# Fitting a nanobody to a CARD domain surface

Greasy side chains lie beside acids, bases and amides on this patch of helices and loops, so a binder must cover the former without stranding the latter away from water. The target is a CARD domain-containing protein from Siluroidei, possibly just one domain of it.

Target sequence: MAQELLKARLGLIEGVSDGLLKDLTDCLRNTNPPVINAREANEILQAHAVTQDRTGKLVDMVRNKGDQASFIMIAILEKRDNLLARELGLLTDSLEEARLSRLDLKSTQVECETNKEVDFGL

Starting nanobody: EVQLQASGGGFVQPGGSLRLSCAASGSTDNVYVIGWFRQAPGKEREFVSAISLGSSGLSYYADSVKGRFTISRDNSKNTVYLQMNSLRAEDTATYYCAPGGYGGKPPDSDYWGQGTQVTVSS

Here is the predicted structure of the unmutated complex.
């Protein structure tokens, strides 16, 4: 699960809004046991940094806590933004559904991903 | 607030099977994962398995039970099941279900309730 968060890191940085970041951080603090403590949550929420940088820090913080912590974050993301979780391939038990949807969305999402990769190549 | 009750324990011979149930009541809006833990006499409580409450039902297993235990859920009954096959003497423990269900660190003892006893003896 930590490997899956690492693979999705760039997509999470690009796709997580400020509202979703706050929601994810609050959820992770309030799991039982908590994935992150109150100090760690405040480091994310009160940082003077753009959402992308704070999202990257949250992803790295959770990933470094191990596979079980990463599993919890993926489960929260699935409940809070199922579409983003599907787009990033973080729904492993739904891979066949994502593959079927990806055939119809594939040309649209492949074009978006190809445009992003071309932009990086610029 | 969610309340979880574990049941379905019993006595079984080695190689036998049992199915545990974790019935949820109350609100699951802030519950993302339900997990199974176990505690043998004189040992610390250990993680067994967890399932996501999202649409995918993503599952996670401790290495010691992988391939023998199966976690599942019935959304219509707000119930999570642990099917335990090929039981061994070392599986003897009190089994608990809890929200969050992750990591090497179990929830606080005041949270756990009574659990359900599983005894595997020849």
């Amino acid at each position: 699960m930590a490997q899956e968060l690492l693979k999705a890191r760039l997509g999470l940085i690009e796709g997580v809004s400020d509202g979703l970041l706050k929601d994810l951080t609050d959820c992770l603090r309030n799991t039982n046991p908590p994935v992150i403590n109150a100090r760690e949550a405040n480091e994310i929420l009160q940082a003077h940094a753009v959402t992308q940088d704070r999202t990257g820090k949250l992803v790295d913080m959770v990933r470094n806590k191990g596979d079980q912590a990463s599993f919890i974050m993926i489960a929260i993301l699935e409940k809070r933004d199922n579409l983003l979780a599907r787009e990033l391939g973080l729904l492993t038990d739904s891979l066949e559904e994502a593959r079927l949807s990806r055939l119809d969305l594939k040309s649209t999402q492949v074009e978006c991903e190809t445009n992003k990769e071309v932009d990086f190549g610029l | 607030e969610v309340q979880l009750q574990a049941s379905g324990g019993g006595f079984v011979q080695p190689g036998g099977s049992l199915r545990l149930s974790c019935a949820a009541s109350g609100s699951t809006d802030n519950v993302y994962v339900i997990g199974w833990f176990r505690q043998a006499p004189g040992k610390e409580r250990e993680f067994v398995s967890a399932i996501s409450l999202g649409s995918s039902g993503l599952s996670y297993y401790a290495d010691s039970v992988k391939g023998r235990f199966t976690i599942s859920r019935d959304n219509s009954k707000n119930t999570v099941y642990l099917q335990m096959n090929s039981l061994r003497a070392e599986d003897t423990a009190t089994y608990y279900c809890a929200p969050g269900g992750y990591g090497g660190k179990p929830p606080d003892s005041d949270y756990w309730g009574q659990g359900t006893q599983v005894t595997v003896s020849s």

Every structure and every effect on binding here is a computed judgment, with nothing measured. Numbering runs sequentially along each chain, not by an antibody scheme. Each mutant is built from, and compared with, the incumbent, meaning the best design so far. Swaps are always in the binder.

## CDR2 and CDR3 across the site

Is G54D/G100R a poorer binder than the incumbent? In CDR2, G54 grazes target E78 and K79, and in CDR3, G100 grazes target N32 and I72.

Yes, it is predicted to be poorer. No reliable pose emerges, so new contacts are unknown. Either charged side chain may crowd a spot where glycine takes almost no room.

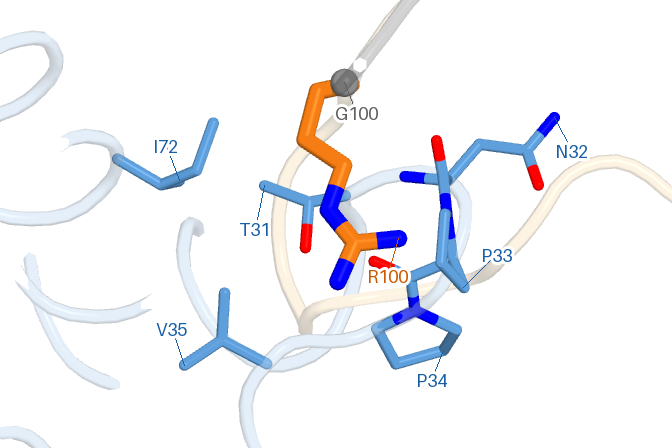
G100R overlaid on the earlier pose near target N32, P33 and I72, with the old side chain gray, the new one orange and target residues blue. Throughout, dashed lines are the polar contacts of just the one model drawn; the text follows the consensus of the predictions, so the two can differ.

Could G100D/Y111R boost affinity? Both are in CDR3, where G100 lies near target N32 and I72, and Y111 brushes target N32.

No, predicted binding falls, and the placement is uncertain. Both charges have now fared badly at 100, perhaps because nonpolar I72 offers no compensation, though each came with another swap.

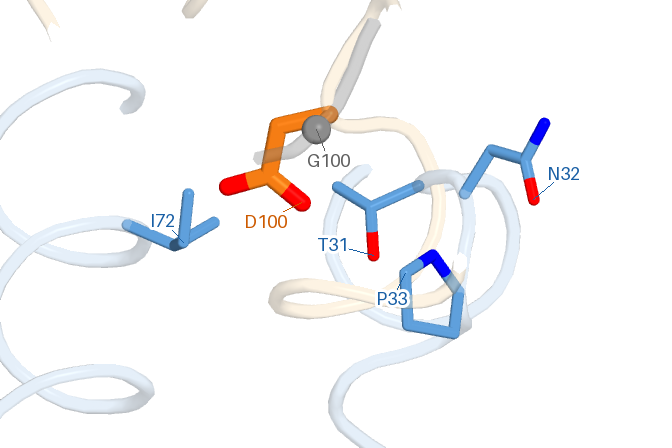
G100D overlaid on the earlier pose near target N32 and I72.

Should we worry about S56Y/L58N? In CDR2, S56 hydrogen-bonds to target E78 through both backbone and side chain, while L58 rests against target M1 and F71.

Yes, binding is predicted to worsen, with no dependable pose. Tyrosine probably cannot put its hydroxyl where serine does, and asparagine is a poor cover for methionine and phenylalanine.

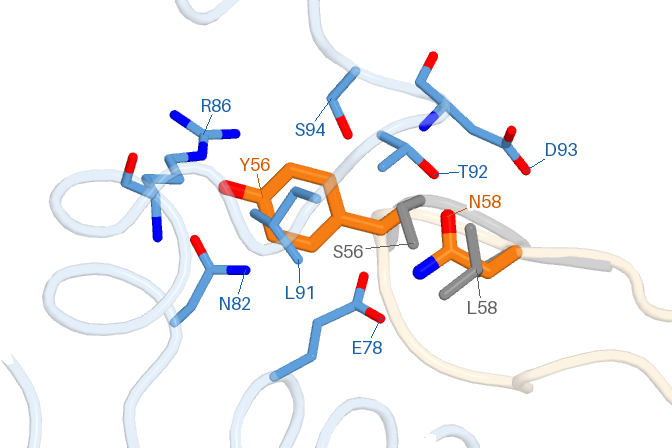
S56Y/L58N overlaid on the earlier pose near target E78, N82 and L91.

## The rim along target E78, K79 and R80

Is D29W/N30Y better, worse or equivalent? In CDR1, D29 has no lasting target contact, and N30 hydrogen-bonds to target R80.

Worse, by prediction, and the complex is poorly defined. Replacing an acid and an amide with large rings may spoil the match to this basic edge.

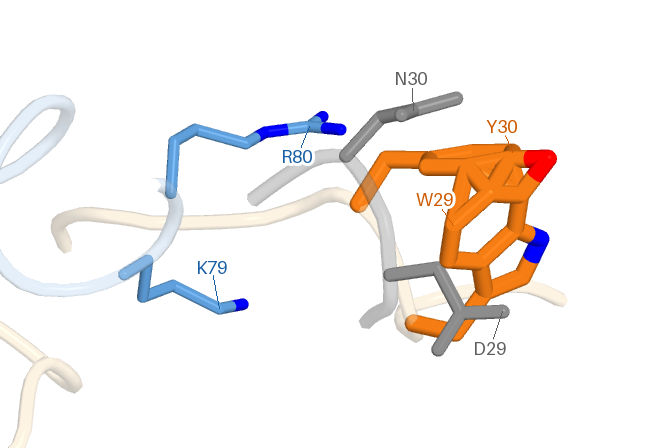
D29W/N30Y overlaid on the earlier pose near target K79 and R80.

Would you agree that G54R/G57Y improves binding? Both CDR2 glycines skim target E78, and G54 also skims target K79.

The prediction disagrees: it binds worse and finds no convincing pose. Arginine could in principle pair with E78, but glycine allows backbone angles that other residues resist, and this loop may need them.

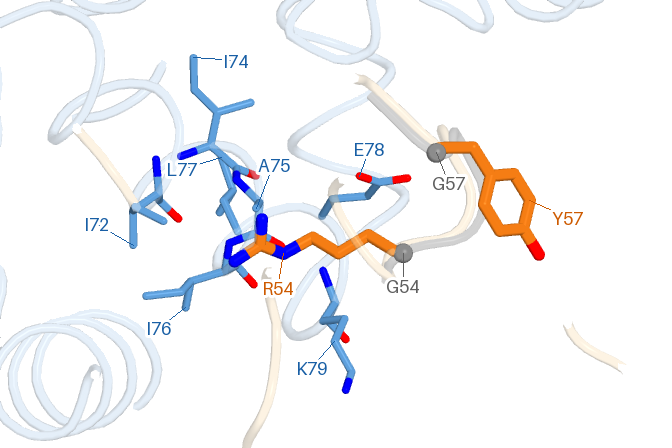
G54R/G57Y overlaid on the earlier pose near target A75, E78 and K79.

Does I51L/G57S make a poorer binder? In CDR2, I51 only just reaches target F71, and G57 only just reaches target E78.

Yes, the computed binding is poorer, with no trustworthy pose. Such faint contacts do not explain the loss, so loop shape is a plausible suspect.

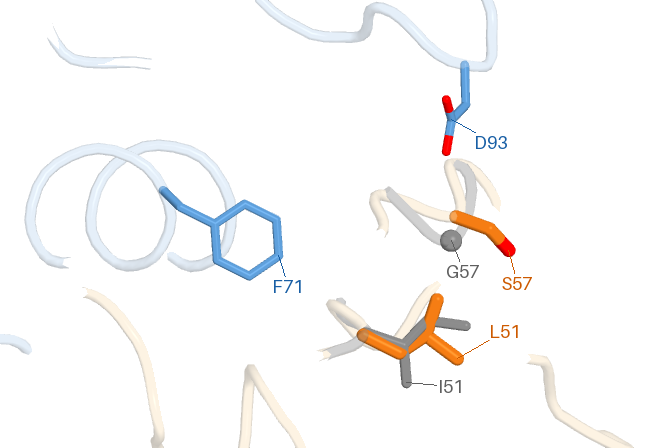
I51L/G57S overlaid on the earlier pose near target F71 and D93.

Could S52G/G54E strengthen binding? In CDR2, S52 hydrogen-bonds to target E78, and G54 lies at the fringe of E78 and K79.

No, binding is expected to weaken, and the pose is unresolved. The mutant removes a hydroxyl that serves E78 and adds a like charge nearby, either of which could hurt.

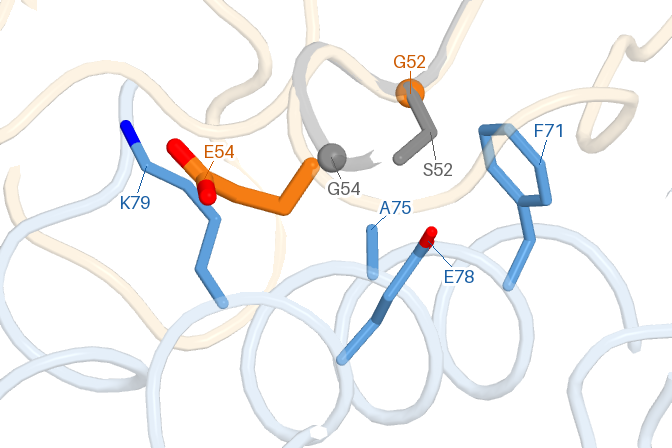
S52G/G54E overlaid on the earlier pose near target E78 and K79.

## CDR3 and the loop around target P33

Might Y102V/P107Y wreck binding? Y102 hydrogen-bonds to the backbone of target P33, P34 and V35, and nestles against them and target Q68, A69 and I72. P107 leans on target N32 and P33.

No, binding is predicted to improve, and this mutant becomes the incumbent. The binder shifts: V102 has no stable contact, Y107 lies against N32 and P33, and binder Y111 now presses on N32. Binder S55 loses its side-chain hydrogen bond to target E78, and binder G103 its backbone bond to Q68. The contacts alone do not explain the gain, though a smaller residue at 102 may let the binder seat differently.

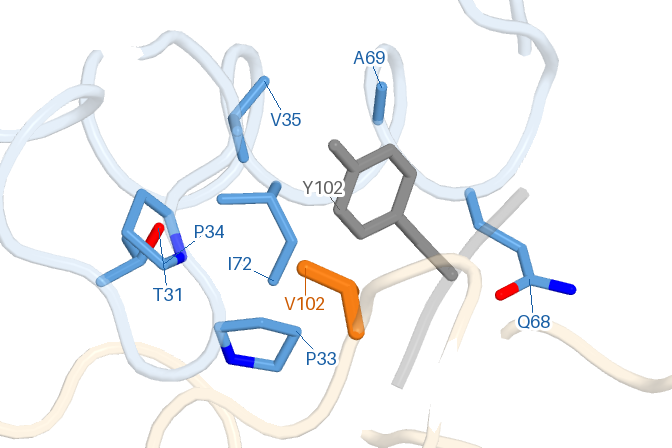
Y102V beside target P33, P34, V35, Q68 and I72.

How does V102F/Y107P compare: better, worse or equivalent? V102 makes no sustained contact, while Y107 covers target N32 and P33.

Far worse in the prediction, with no credible pose. This is the starting design minus the hydroxyl of Y102. A ring there may be costly without its hydrogen bonds, although the loss of Y107 could contribute.

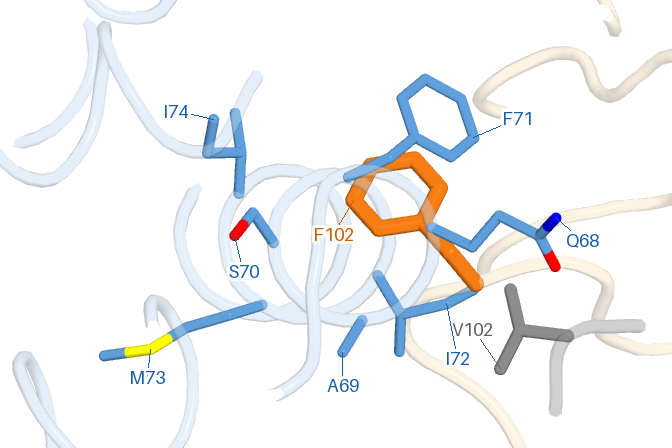
V102F overlaid on the earlier pose near target Q68, A69 and I72.

## Around target E78 and F71

Is it fair to claim that G54S/S55R binds better? In CDR2, G54 grazes target E78 and K79, and the backbone of S55 hydrogen-bonds to E78.

No, it is modelled as worse and cannot be placed reliably. Every replacement of G54 so far accompanies a loss, which suggests that the turn needs glycine, but none is tested alone.

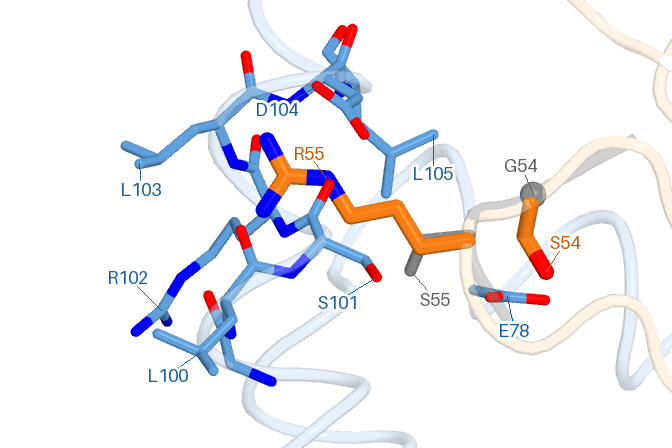
G54S/S55R overlaid on the earlier pose near target E78, R102 and L103.

Is S56T/G103S a poorer binder than the incumbent? S56 in CDR2 hydrogen-bonds to target E78 and touches target L91, while G103 in CDR3 has no persistent contact.

Yes, it is predicted to be far poorer, with no settled pose. Threonine keeps a hydroxyl, but its methyl may crowd the site, or serine at 103 may distort CDR3.

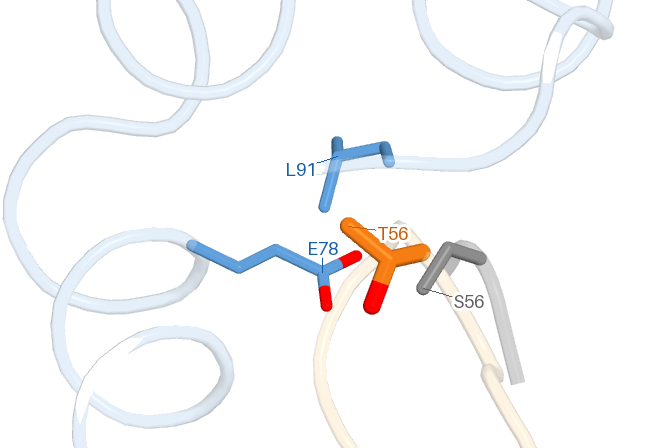
S56T overlaid on the earlier pose near target E78 and L91.

Could V31W/A50P raise affinity? The backbone of V31 in CDR1 hydrogen-bonds to target K79, and A50 in CDR2 sits against target F71.

Yes, predicted binding rises greatly, making this the new incumbent. W31 and P50 keep those same contacts, the pose shifts, and binder Y32 gains packing against target A75. The tryptophan ring finds no evident target partner, so the benefit may come from shaping the loops, with proline possibly stiffening the base of CDR2.

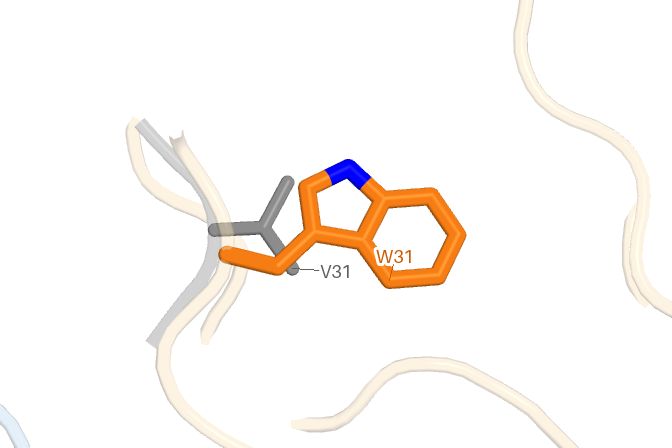
V31W, with no target residue near enough to be drawn.

## CDR3 and CDR1, from target N30 to K79

Is there reason to worry about L53I/G104L? L53 in CDR2 brushes target K79, and G104 in CDR3 forms a backbone-to-backbone hydrogen bond with target N30.

Yes, binding is predicted to worsen sharply. In a shifted pose, I53 still brushes K79, while L104 loses the bond and only skims target N30 and N32. Leucine may suit these polar neighbours badly, or isoleucine's branching may strain CDR2.

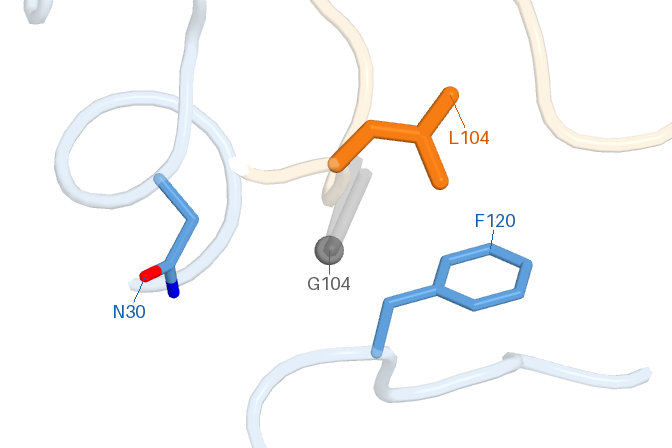
G104L near target N30 and F120, with the old binder overlaid on the new pose.

Is G104N/Y107N better, worse or the same? In CDR3, G104 bonds to the backbone of target N30, while Y107 covers target N32 and P33 and hydrogen-bonds to N32 through its backbone.

Better, as computed, and it takes over as incumbent. N104 merely grazes P33, and N107 has no regular contact. As the pose shifts, binder V102 settles against target Q68 and A69, and binder S52 against F71. Giving up the loop contacts may allow a closer fit on the helix. Neither the bond to N30 nor a ring at 107 seems essential.

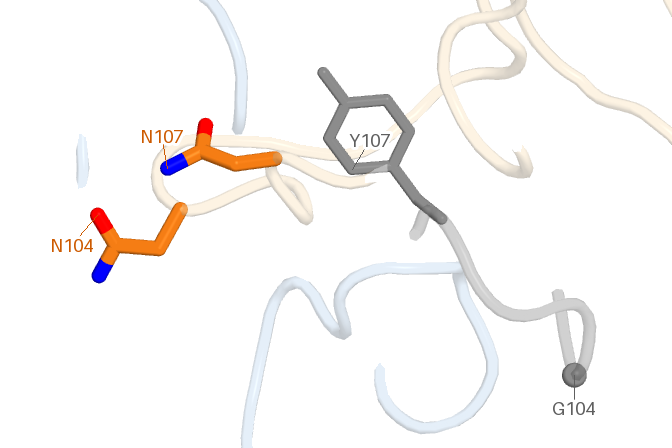
G104N/Y107N with the old binder overlaid on the new pose, and no target residue near enough to be drawn.

Would you accept that W31V/P50A binds better? The backbone of W31 hydrogen-bonds to target K79, and P50 rests on target F71.

No, this reversion is predicted to be far worse. A50 still meets F71, but V31 hardly reaches K79. Also lost are binder D29's backbone bond to K79, binder S52's packing on F71, and framework Y60's bond to the backbone of target Q68. These scattered losses suggest that the W31/P50 pair positions the wider interface, though the share of each is unknown.

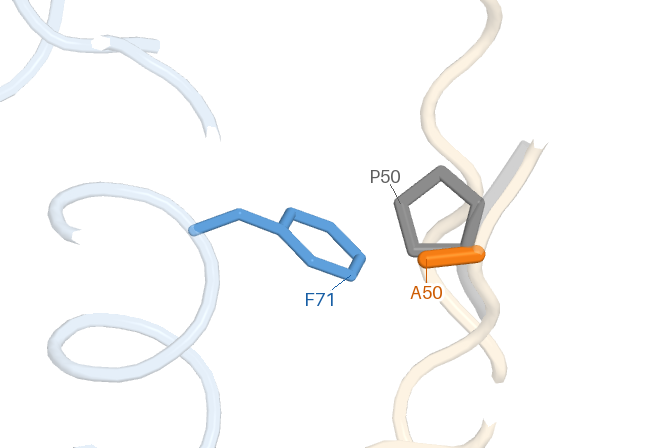
P50A beside target F71.

Is Y32F/G100S a poorer binder than the incumbent? Y32 in CDR1 lies against target A75, I76 and K79 and hydrogen-bonds to R80. G100 in CDR3 grazes target T31, N32 and I72.

No, it is predicted to be better, and both swaps are kept. F32 gives up the R80 bond, retains the packing and also reaches target C27. S100 lightly touches N32, P33 and I72. Binder G103 regains its backbone bond to target Q68, while V102 leaves Q68 and A69. A plain ring may suit this largely nonpolar patch, and small, neutral serine may fit where charges do not, but the credit cannot be divided.

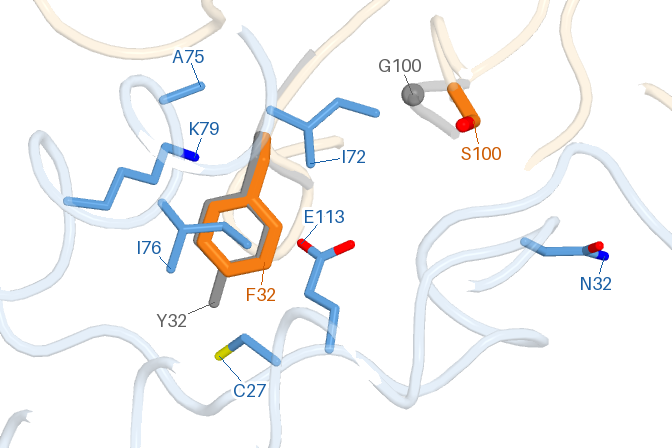
Y32F/G100S near target C27, N32, I72, I76 and K79, with the old binder overlaid on the new pose.

## What this target wants

That last mutant is the overall best, with a confidently modelled interface and far better predicted binding than the start. It carries V31W/Y32F/A50P/G100S/Y102V/G104N/P107N.

Final nanobody: EVQLQASGGGFVQPGGSLRLSCAASGSTDNWFVIGWFRQAPGKEREFVSPISLGSSGLSYYADSVKGRFTISRDNSKNTVYLQMNSLRAEDTATYYCAPSGVGNKPNDSDYWGQGTQVTVSS

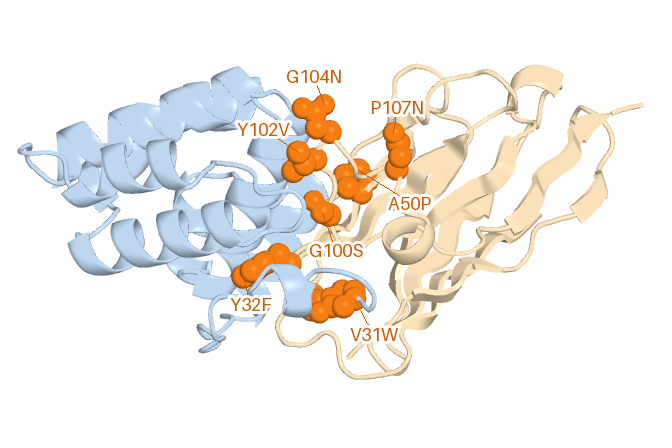
The final complex, with the target pale blue, the binder pale orange and side chains that differ from the start as orange spheres.

The predictions favor nonpolar cover for the target's helices. Binder V33, P50, L58 and Y60 surround target F71, V33 and V102 meet I72, and the ring of F32 spans C27, A75, I76 and K79. They also favor keeping W31 and P50 together.

At the polar rim, they favor small serines at binder 52, 55 and 56, whose hydroxyl or backbone groups hold target E78. Backbone bonds run from binder D29 and W31 to target K79, and from G103 to Q68. In CDR3, the favored choices are a small neutral residue at 100, valine at 102 and asparagines at 104 and 107, with Y111 against target N32.

They disfavor replacing G54 or G57, enlarging S56, and placing a charge at 100, phenylalanine at 102 or leucine at 104. Each of these warnings comes from paired swaps, so it is firmer for the combination than for the single residue.